User: The target is a Nif11 domain-containing protein from Bacteroidota.

Target sequence: MALGKAIRFIRQASFDKEFRKACYNVETKEELLQILDFNDAEFEDAFNMELVKCQTSEQADMIYQLKSWYHMI

Starting antibody Fv: VH: QVQLVQSGAEVKKPGASVKVSCKAFGYTFTKSLVHWVRQAPGQGLEWVGWIRPGRGKTNYAQKFQGRVTMTRDTSISTAYMELSRLRSDDTAVYYCARLDLGHFTLDIWGQGTMVTVSS VL: DIQMTQSPSSVSASVGDRVTIACRASESVLSLLNWYQQRPGKAPQLLIYAASSLESGVPSRFSGSGSGTDFTLTINSLQPEDFATYYCQQHFDLHFTFGGGTKLEIK

Here is the predicted structure of the unmutated complex.
């Protein structure tokens, strides 16, 4: 399902610096989502699910920064 | 050598508008946000807003909503901030700054543009 | 909007002293807080990101701590070049709100 794609995206972007850097080089959200195949609602659900799994403040900080980036593109 | 170079000082009367420019060098302009931050004489830093240059998305501090407009011209790597209906308490140095997405920091700042609003 | 309050507004100290500057957020910003130094007549420069991480090139006498709503910047063994104003700044809510600043004067 597309929710599962959003979850995997958040996990990979949180831990893989090169993947995250590649995402930041994308100029539009539409360009990114052609590949990732999820919508804003699925992203928000995935974000909330991953947030409750965080065990450290660094993990929470990272996924909040990713959410901020997602809404800035 | 990444840098931001701003337009020169402005003197305006109350009620007028001012448009400050910020030209980017040494990085891909469309891949980072440009923030605007002002500082009244002897006062602290005040965040005005940001623009995403690629498609021009903006976000403004509530205090400036309705008076500020941020734009850009990607062909010359330049961001603009226009503030309307000026009043004396808008007298400040206006900075542009680049947001570094690695750590969400304002890592490169322009030299500042003094805007003086006086009768 | 999230309000950022710094204290004290100014402090005088001597070279070699330890100085601590406080920053308080009106609601939790997690550790999404930066510290900037602004020397007279200059644009601000980044010192600390993520509450406690030193920017490259920043002397180890600077340290940051805190999370949630309460943060501190500490300068151990104050040097003459540390005469400046220090600002905290949050980025939790896509609004990049600054604290009011703390002016550090060297006796």
């Amino acid at each position: 399902m597309a929710l599962g794609k959003a979850i995997r995206f958040i996990r990979q972007a949180s831990f893989d610096k090169e993947f995250r850097k590649a995402c930041y080089n994308v100029e539009t959200k539409e360009e990114l989502l052609q590949i990732l195949d999820f919508n804003d609602a699925e992203f928000e659900d995935a974000f909330n699910m991953e947030l409750v799994k965080c065990q450290t403040s660094e993990q929470a900080d990272m996924i909040y920064q990713l959410k901020s980036w997602y809404h800035m593109i | 050598q990444v840098q931001l170079v701003q337009s020169g000082a402005e003197v305006k009367k109350p009620g007028a508008s001012v448009k400050v420019s910020c030209k980017a060098f040494g990085y891909t302009f469309t891949k980072s946000l440009v923030h605007w931050v002002r500082q009244a004489p002897g006062q602290g830093l005040e965040w005005v807003g940001w623009i995403r240059p690629g498609r021009g998305k903006t976000n403004y501090a509530q205090k400036f909503q309705g008076r500020v407009t941020m734009t850009r011209d990607t062909s010359i790597s330049t961001a603009y901030m226009e503030l309307s209906r000026l009043r004396s308490d808008d007298t400040a140095v206006y900075y542009c700054a680049r947001l570094d997405l690695g750590h969400f920091t304002l890592d490169i700042w322009g030299q500042g543009t003094m805007v003086t609003v006086s009768s | 909007d999230i309000q950022m309050t710094q204290s004290p507004s100014s402090v005088s100290a001597s070279v070699g002293d330890r100085v601590t500057i406080a920053c308080r957020a009106s609601e939790s910003v997690l550790s999404l807080l930066n510290w900037y130094q602004q020397r007279p007549g200059k644009a601000p420069q980044l010192l600390i990101y993520a509450a406690s991480s030193l920017e490259s090139g920043v002397p180890s006498r600077f340290s940051g701590s805190g999370s949630g709503t309460d943060f501190t910047l500490t300068i151990n063994s104050l040097q003459p070049e540390d005469f400046a104003t220090y600002y905290c700044q949050q980025h939790f809510d896509l609004h990049f709100t600054f604290g009011g600043g703390t002016k550090l004067e060297i006796k």

Expert: All structures and binding changes here are computational predictions, not experimental observations.

User: With each chain numbered sequentially, what does VL S31T do?

Expert: Computed binding goes down. The replacement adds a methyl group in CDR-L1, but neither this variant nor the start is placed reliably on the target, so contacts cannot explain the drop. The start remains the running best.

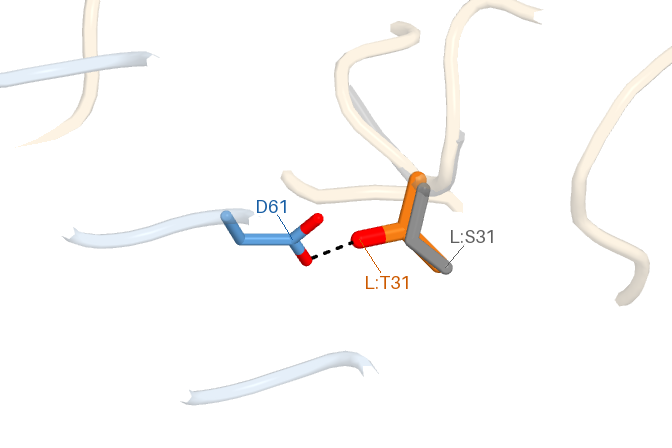
VL S31T is shown near target Asp61, with the old side chain gray, the new one orange and the target blue. Throughout, dashed lines are the polar contacts of just the one model drawn; the text counts only contacts that most of the models share.

User: What about VH W50K/F104N?

Expert: This pair lowers computed binding and is dropped. Aromatic side chains in CDR-H2 and CDR-H3 become polar ones, but there is no dependable pose, and their effects cannot be separated.

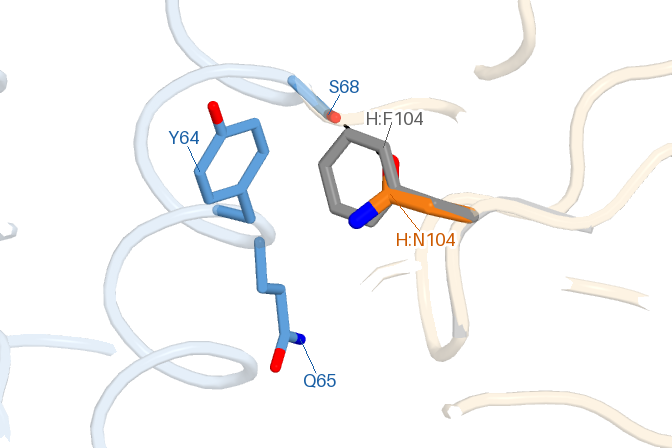
VH F104N appears with target Tyr64, Gln65 and Ser68, the old binder overlaid on the new pose.

User: And VH W50L alone?

Expert: Computed binding falls, so the start stays. Leucine is hydrophobic but smaller, which suggests that tryptophan's broad ring matters, though the binding geometry is still uncertain.

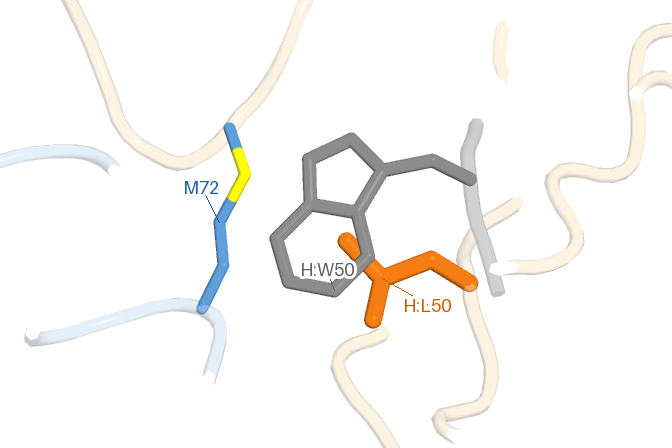
VH W50L is drawn beside target Met72.

User: How does VH R55S/G102L fare?

Expert: Computed binding goes up, and this variant becomes the running best, now with a credible pose. In CDR-H2, VH Ser55 only grazes target Glu27 and Ile73, while in CDR-H3, VH Leu102 rests against target Lys17. Leucine may supply nonpolar surface for the lysine's hydrocarbon stem, or removing the bulky arginine may help; neither effect is isolated.

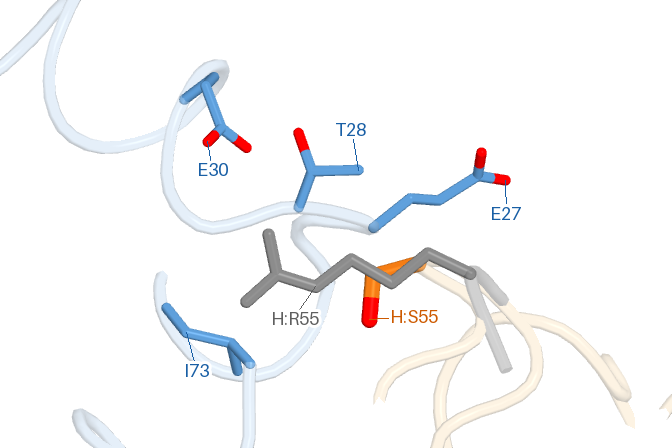
VH R55S is shown with target Glu27, Thr28, Glu30 and Ile73.

User: What happens with VH K57V/F104Q?

Expert: Computed binding holds about level, and the pair is not kept. VH Lys57 hydrogen-bonds to the backbone of target His71 but lies near the like-charged target Lys29; valine gives up both the bond and the possible repulsion. VH Gln104 retains phenylalanine's contacts with target Gln65 and Met72, loses Trp69 and bonds to the Gln65 backbone. Elsewhere, target Met72 gains VH Leu99 and loses VL Leu94, and VH Leu102 reaches target Tyr24. These trades may cancel.

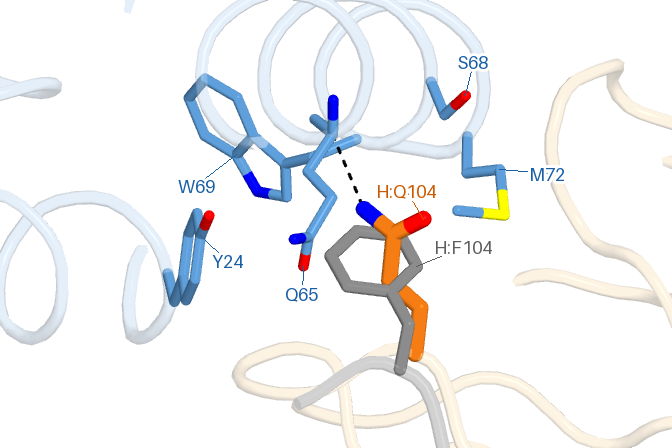
VH F104Q sits among target Tyr24, Gln65, Ser68, Trp69 and Met72.

User: What does VL L30F do?

Expert: It sends computed binding down. VL Leu30 in CDR-L1 lies against target Asp61 and Tyr64, whereas with phenylalanine the antibody is no longer placed reliably. The ring may be too bulky for that helical surface, and leucine stays.

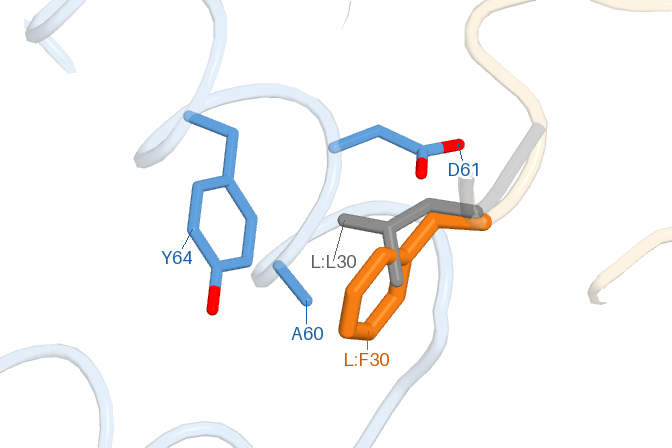
VL L30F appears with target Ala60, Asp61 and Tyr64.

User: How about VH G54A?

Expert: Computed binding is essentially unchanged, so glycine stays. VH Gly54 in CDR-H2 skims target Glu27 and Thr28. Alanine meets Glu27 more fully and VH Leu99 gains target Met72, but VH Thr30 stops packing against Glu27, perhaps offsetting those gains.

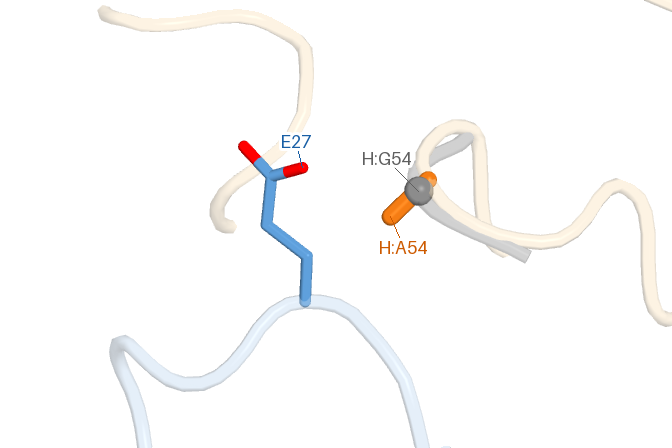
VH G54A is drawn next to target Glu27.

User: And VH L99I/H103K?

Expert: There is little change in computed binding, and neither CDR-H3 replacement is kept. VH residue 99 only brushes target Met72 as either isomer, and VH Lys103 loses histidine's marginal contact with target Gln65. VH Leu102 shifts from target Lys17 to Tyr24. Such lightly engaged positions may have little at stake.

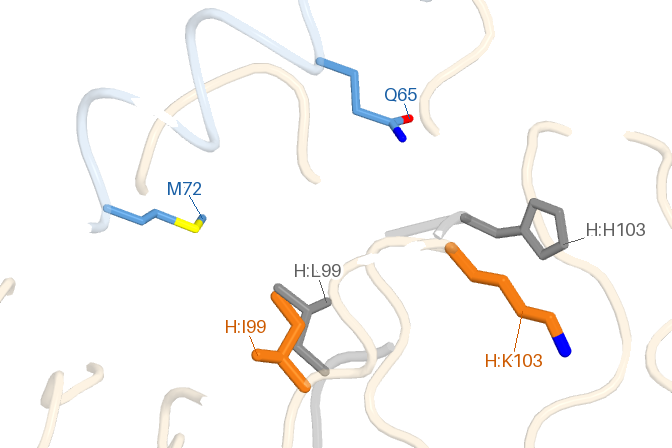
VH L99I/H103K is shown with target Gln65 and Met72.

User: What comes of VH R52G/VL S31D?

Expert: Computed binding drops, and the running best stands. VH Arg52 in CDR-H2 bonds to the backbone of target Val26 and contacts Ile73, while VL Ser31 bonds through its backbone to target Asp61. The variant has no trustworthy pose. Glycine removes an engaged side chain, and aspartate could repel Asp61; either may be responsible.

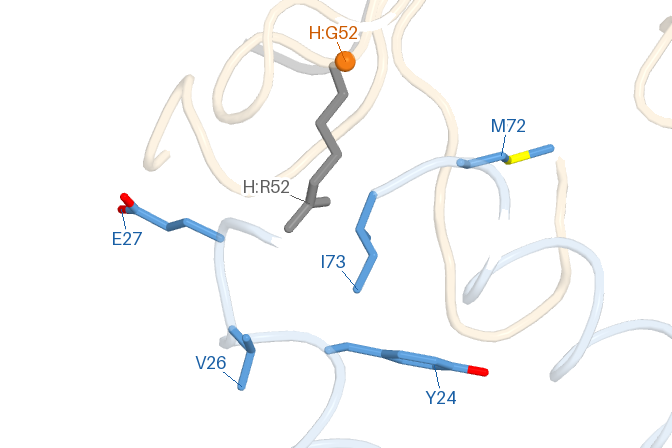
VH R52G appears with target Tyr24, Val26, Glu27, Met72 and Ile73.

User: What does VH T30H change?

Expert: Computed binding stays about the same, and threonine is retained. At this CDR-H1 position, both side chains lie against target Glu27 and hydrogen-bond to it, so histidine seems to do the same job.

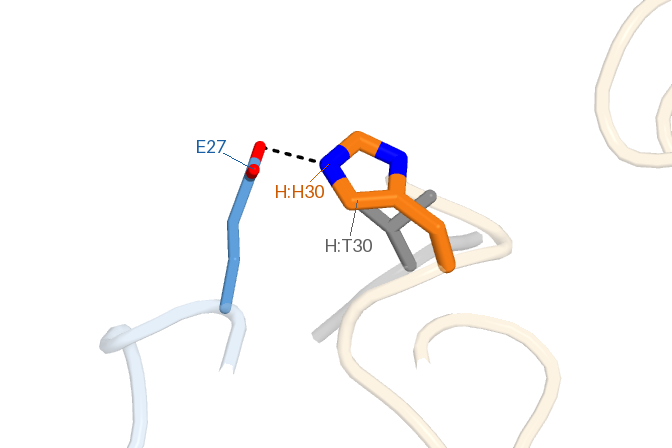
VH T30H is drawn beside target Glu27.

User: How does VH L101F fare?

Expert: Computed binding goes up sharply, making this the running best. VH Leu101 in CDR-H3 contacts target Tyr24 and Trp69; phenylalanine keeps both and also reaches Met72. Its larger, flat ring probably fills this aromatic, hydrophobic patch more completely.

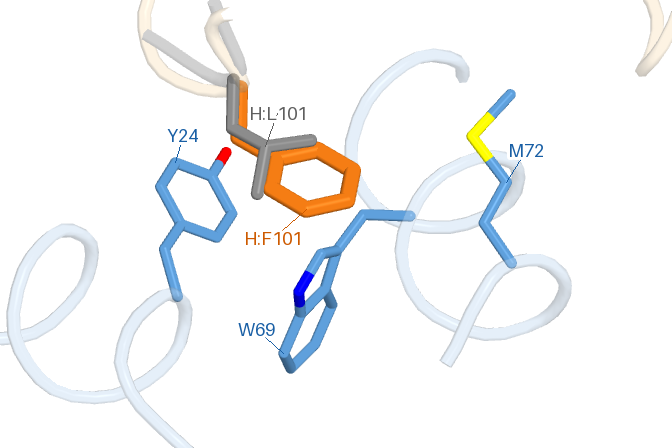
VH L101F is shown with target Tyr24, Trp69 and Met72.

User: What about VH L33T?

Expert: It raises computed binding and is carried forward. Both side chains at this CDR-H1 position contact target Met72, but with threonine, VH Arg52 and Leu99 also settle against that methionine. The smaller residue may let its neighbors close in.

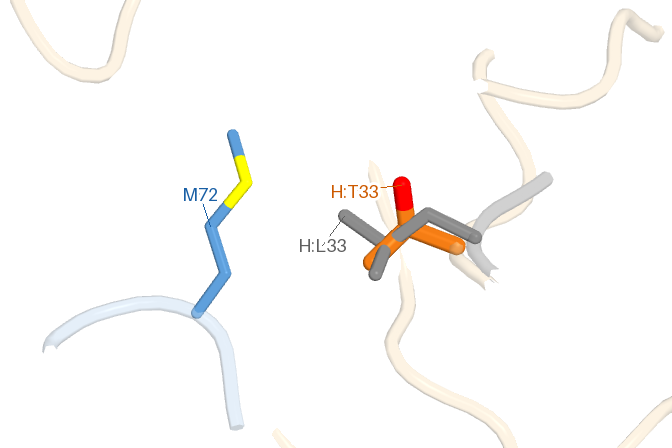
VH L33T appears next to target Met72.

User: And VH R52Y/VL D93S?

Expert: Computed binding rises, and both replacements join the running best. VH Tyr52 keeps arginine's hydrogen bond to the target Glu27 backbone and its contacts with Met72 and Ile73, losing the Val26 bond but adding packing against Glu27. VL residue 93 in CDR-L3 has no lasting target contact in either form. Elsewhere, VH Lys31 bonds to the target Asn25 backbone, VH Phe101 reaches target Ile73, and the VH Leu102 backbone bonds to target Gln65. Tyrosine may suit this loop, but an indirect effect of removing the VL charge is also possible.

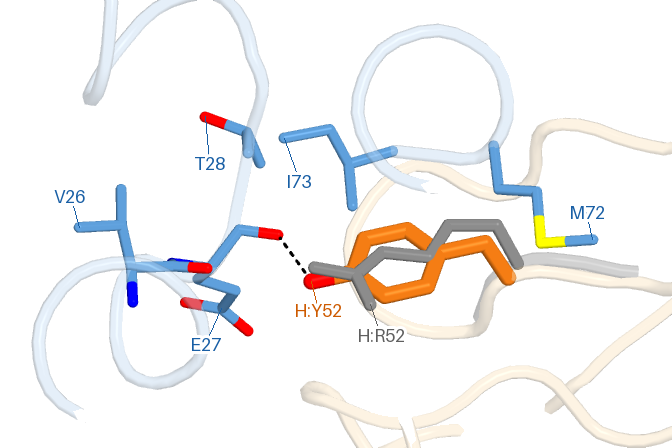
VH R52Y is drawn with target Val26, Glu27, Thr28, Met72 and Ile73.

User: What happens with VH G54K/H103S?

Expert: Computed binding goes down, so the pair is set aside. VH Lys54 presses against target Glu27 and Thr28, which glycine only skims, and forms a salt bridge with Glu27, while VH Thr30 loses its packing there. VH Ser103, like histidine, hardly reaches target Gln65. The contacts do not clearly explain the drop, since G54A loses the same Thr30 packing without a net penalty.

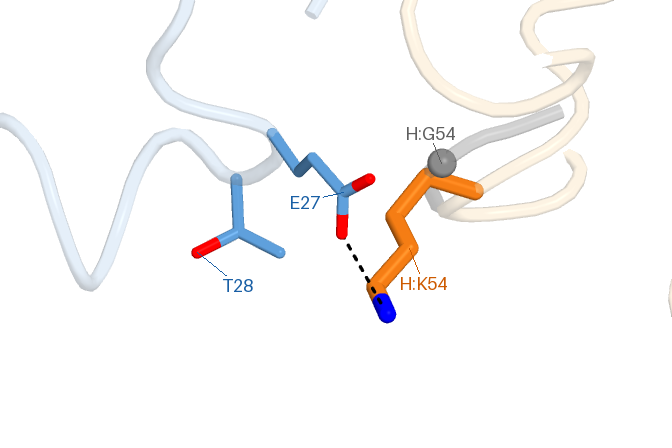
VH G54K is shown with target Glu27 and Thr28.

User: What does VH F101M do?

Expert: It lowers computed binding, and phenylalanine stays. VH Phe101 contacts target Tyr24, Trp69 and Ile73, whereas methionine contacts Trp69 and Met72. VH Leu102 also loses target Lys17. With leucine and methionine both trailing phenylalanine, ring shape appears to matter beyond hydrophobicity.

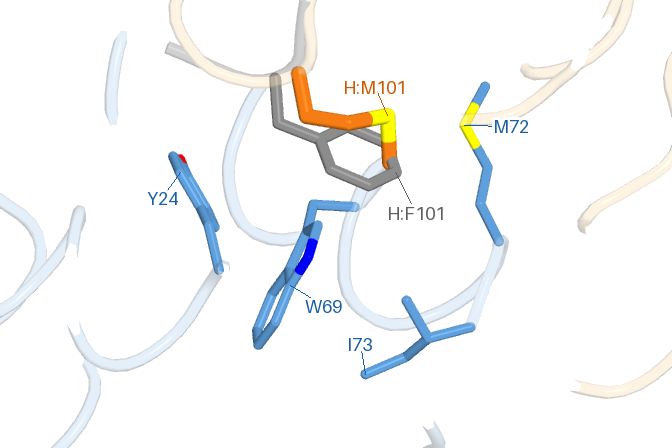
VH F101M appears with target Tyr24, Trp69, Met72 and Ile73.

User: Which design is best overall?

Expert: The one carrying VH L33T/R52Y/R55S/L101F/G102L and VL D93S. Its computed binding is far above the start's, and its interface is confidently predicted.

Its sequence is: VH: QVQLVQSGAEVKKPGASVKVSCKAFGYTFTKSTVHWVRQAPGQGLEWVGWIYPGSGKTNYAQKFQGRVTMTRDTSISTAYMELSRLRSDDTAVYYCARLDFLHFTLDIWGQGTMVTVSS VL: DIQMTQSPSSVSASVGDRVTIACRASESVLSLLNWYQQRPGKAPQLLIYAASSLESGVPSRFSGSGSGTDFTLTINSLQPEDFATYYCQQHFSLHFTFGGGTKLEIK

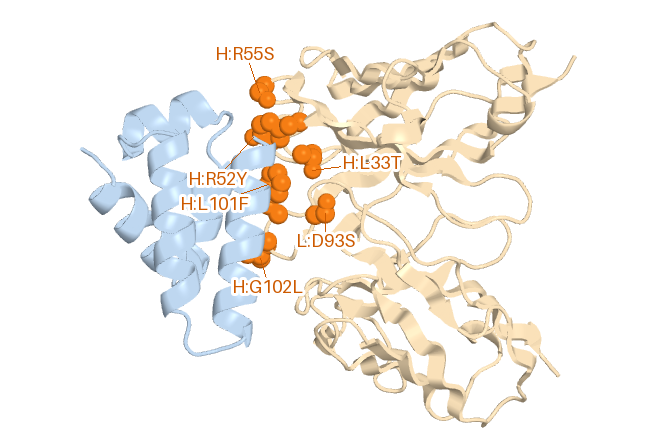
The whole complex shows the target in pale blue and the binder in pale orange, with side chains that differ from the start as orange spheres.

User: What does this target want from a binder?

Expert: The predictions favor hydrophobic coverage of target Tyr24, Trp69, Met72 and Ile73. The clearest preference is an aromatic ring at VH 101, with compact threonine preferred to leucine at VH 33. Target Met72 is surrounded by VH Thr33, Trp50, Tyr52, Leu99 and Phe104, plus VL Leu94 and Phe96.

Around that core, the modelled interface uses hydrogen bonds from VH Thr30, Lys31 and Tyr52 to the target loop at Asn25 and Glu27. VH Leu102 lies against target Lys17 and Lys21, and VL Leu30, Leu32 and Phe92 cover target Asp61 and Tyr64. Support for VH Tyr52 and Leu102 comes only from paired replacements.

The predictions disfavor leucine at VH 50, flexible nonaromatic side chains at VH 101, and extra bulk at VL 30 or 31. They also caution against counting on an added contact: the variant with a new salt bridge to target Glu27 still loses computed binding.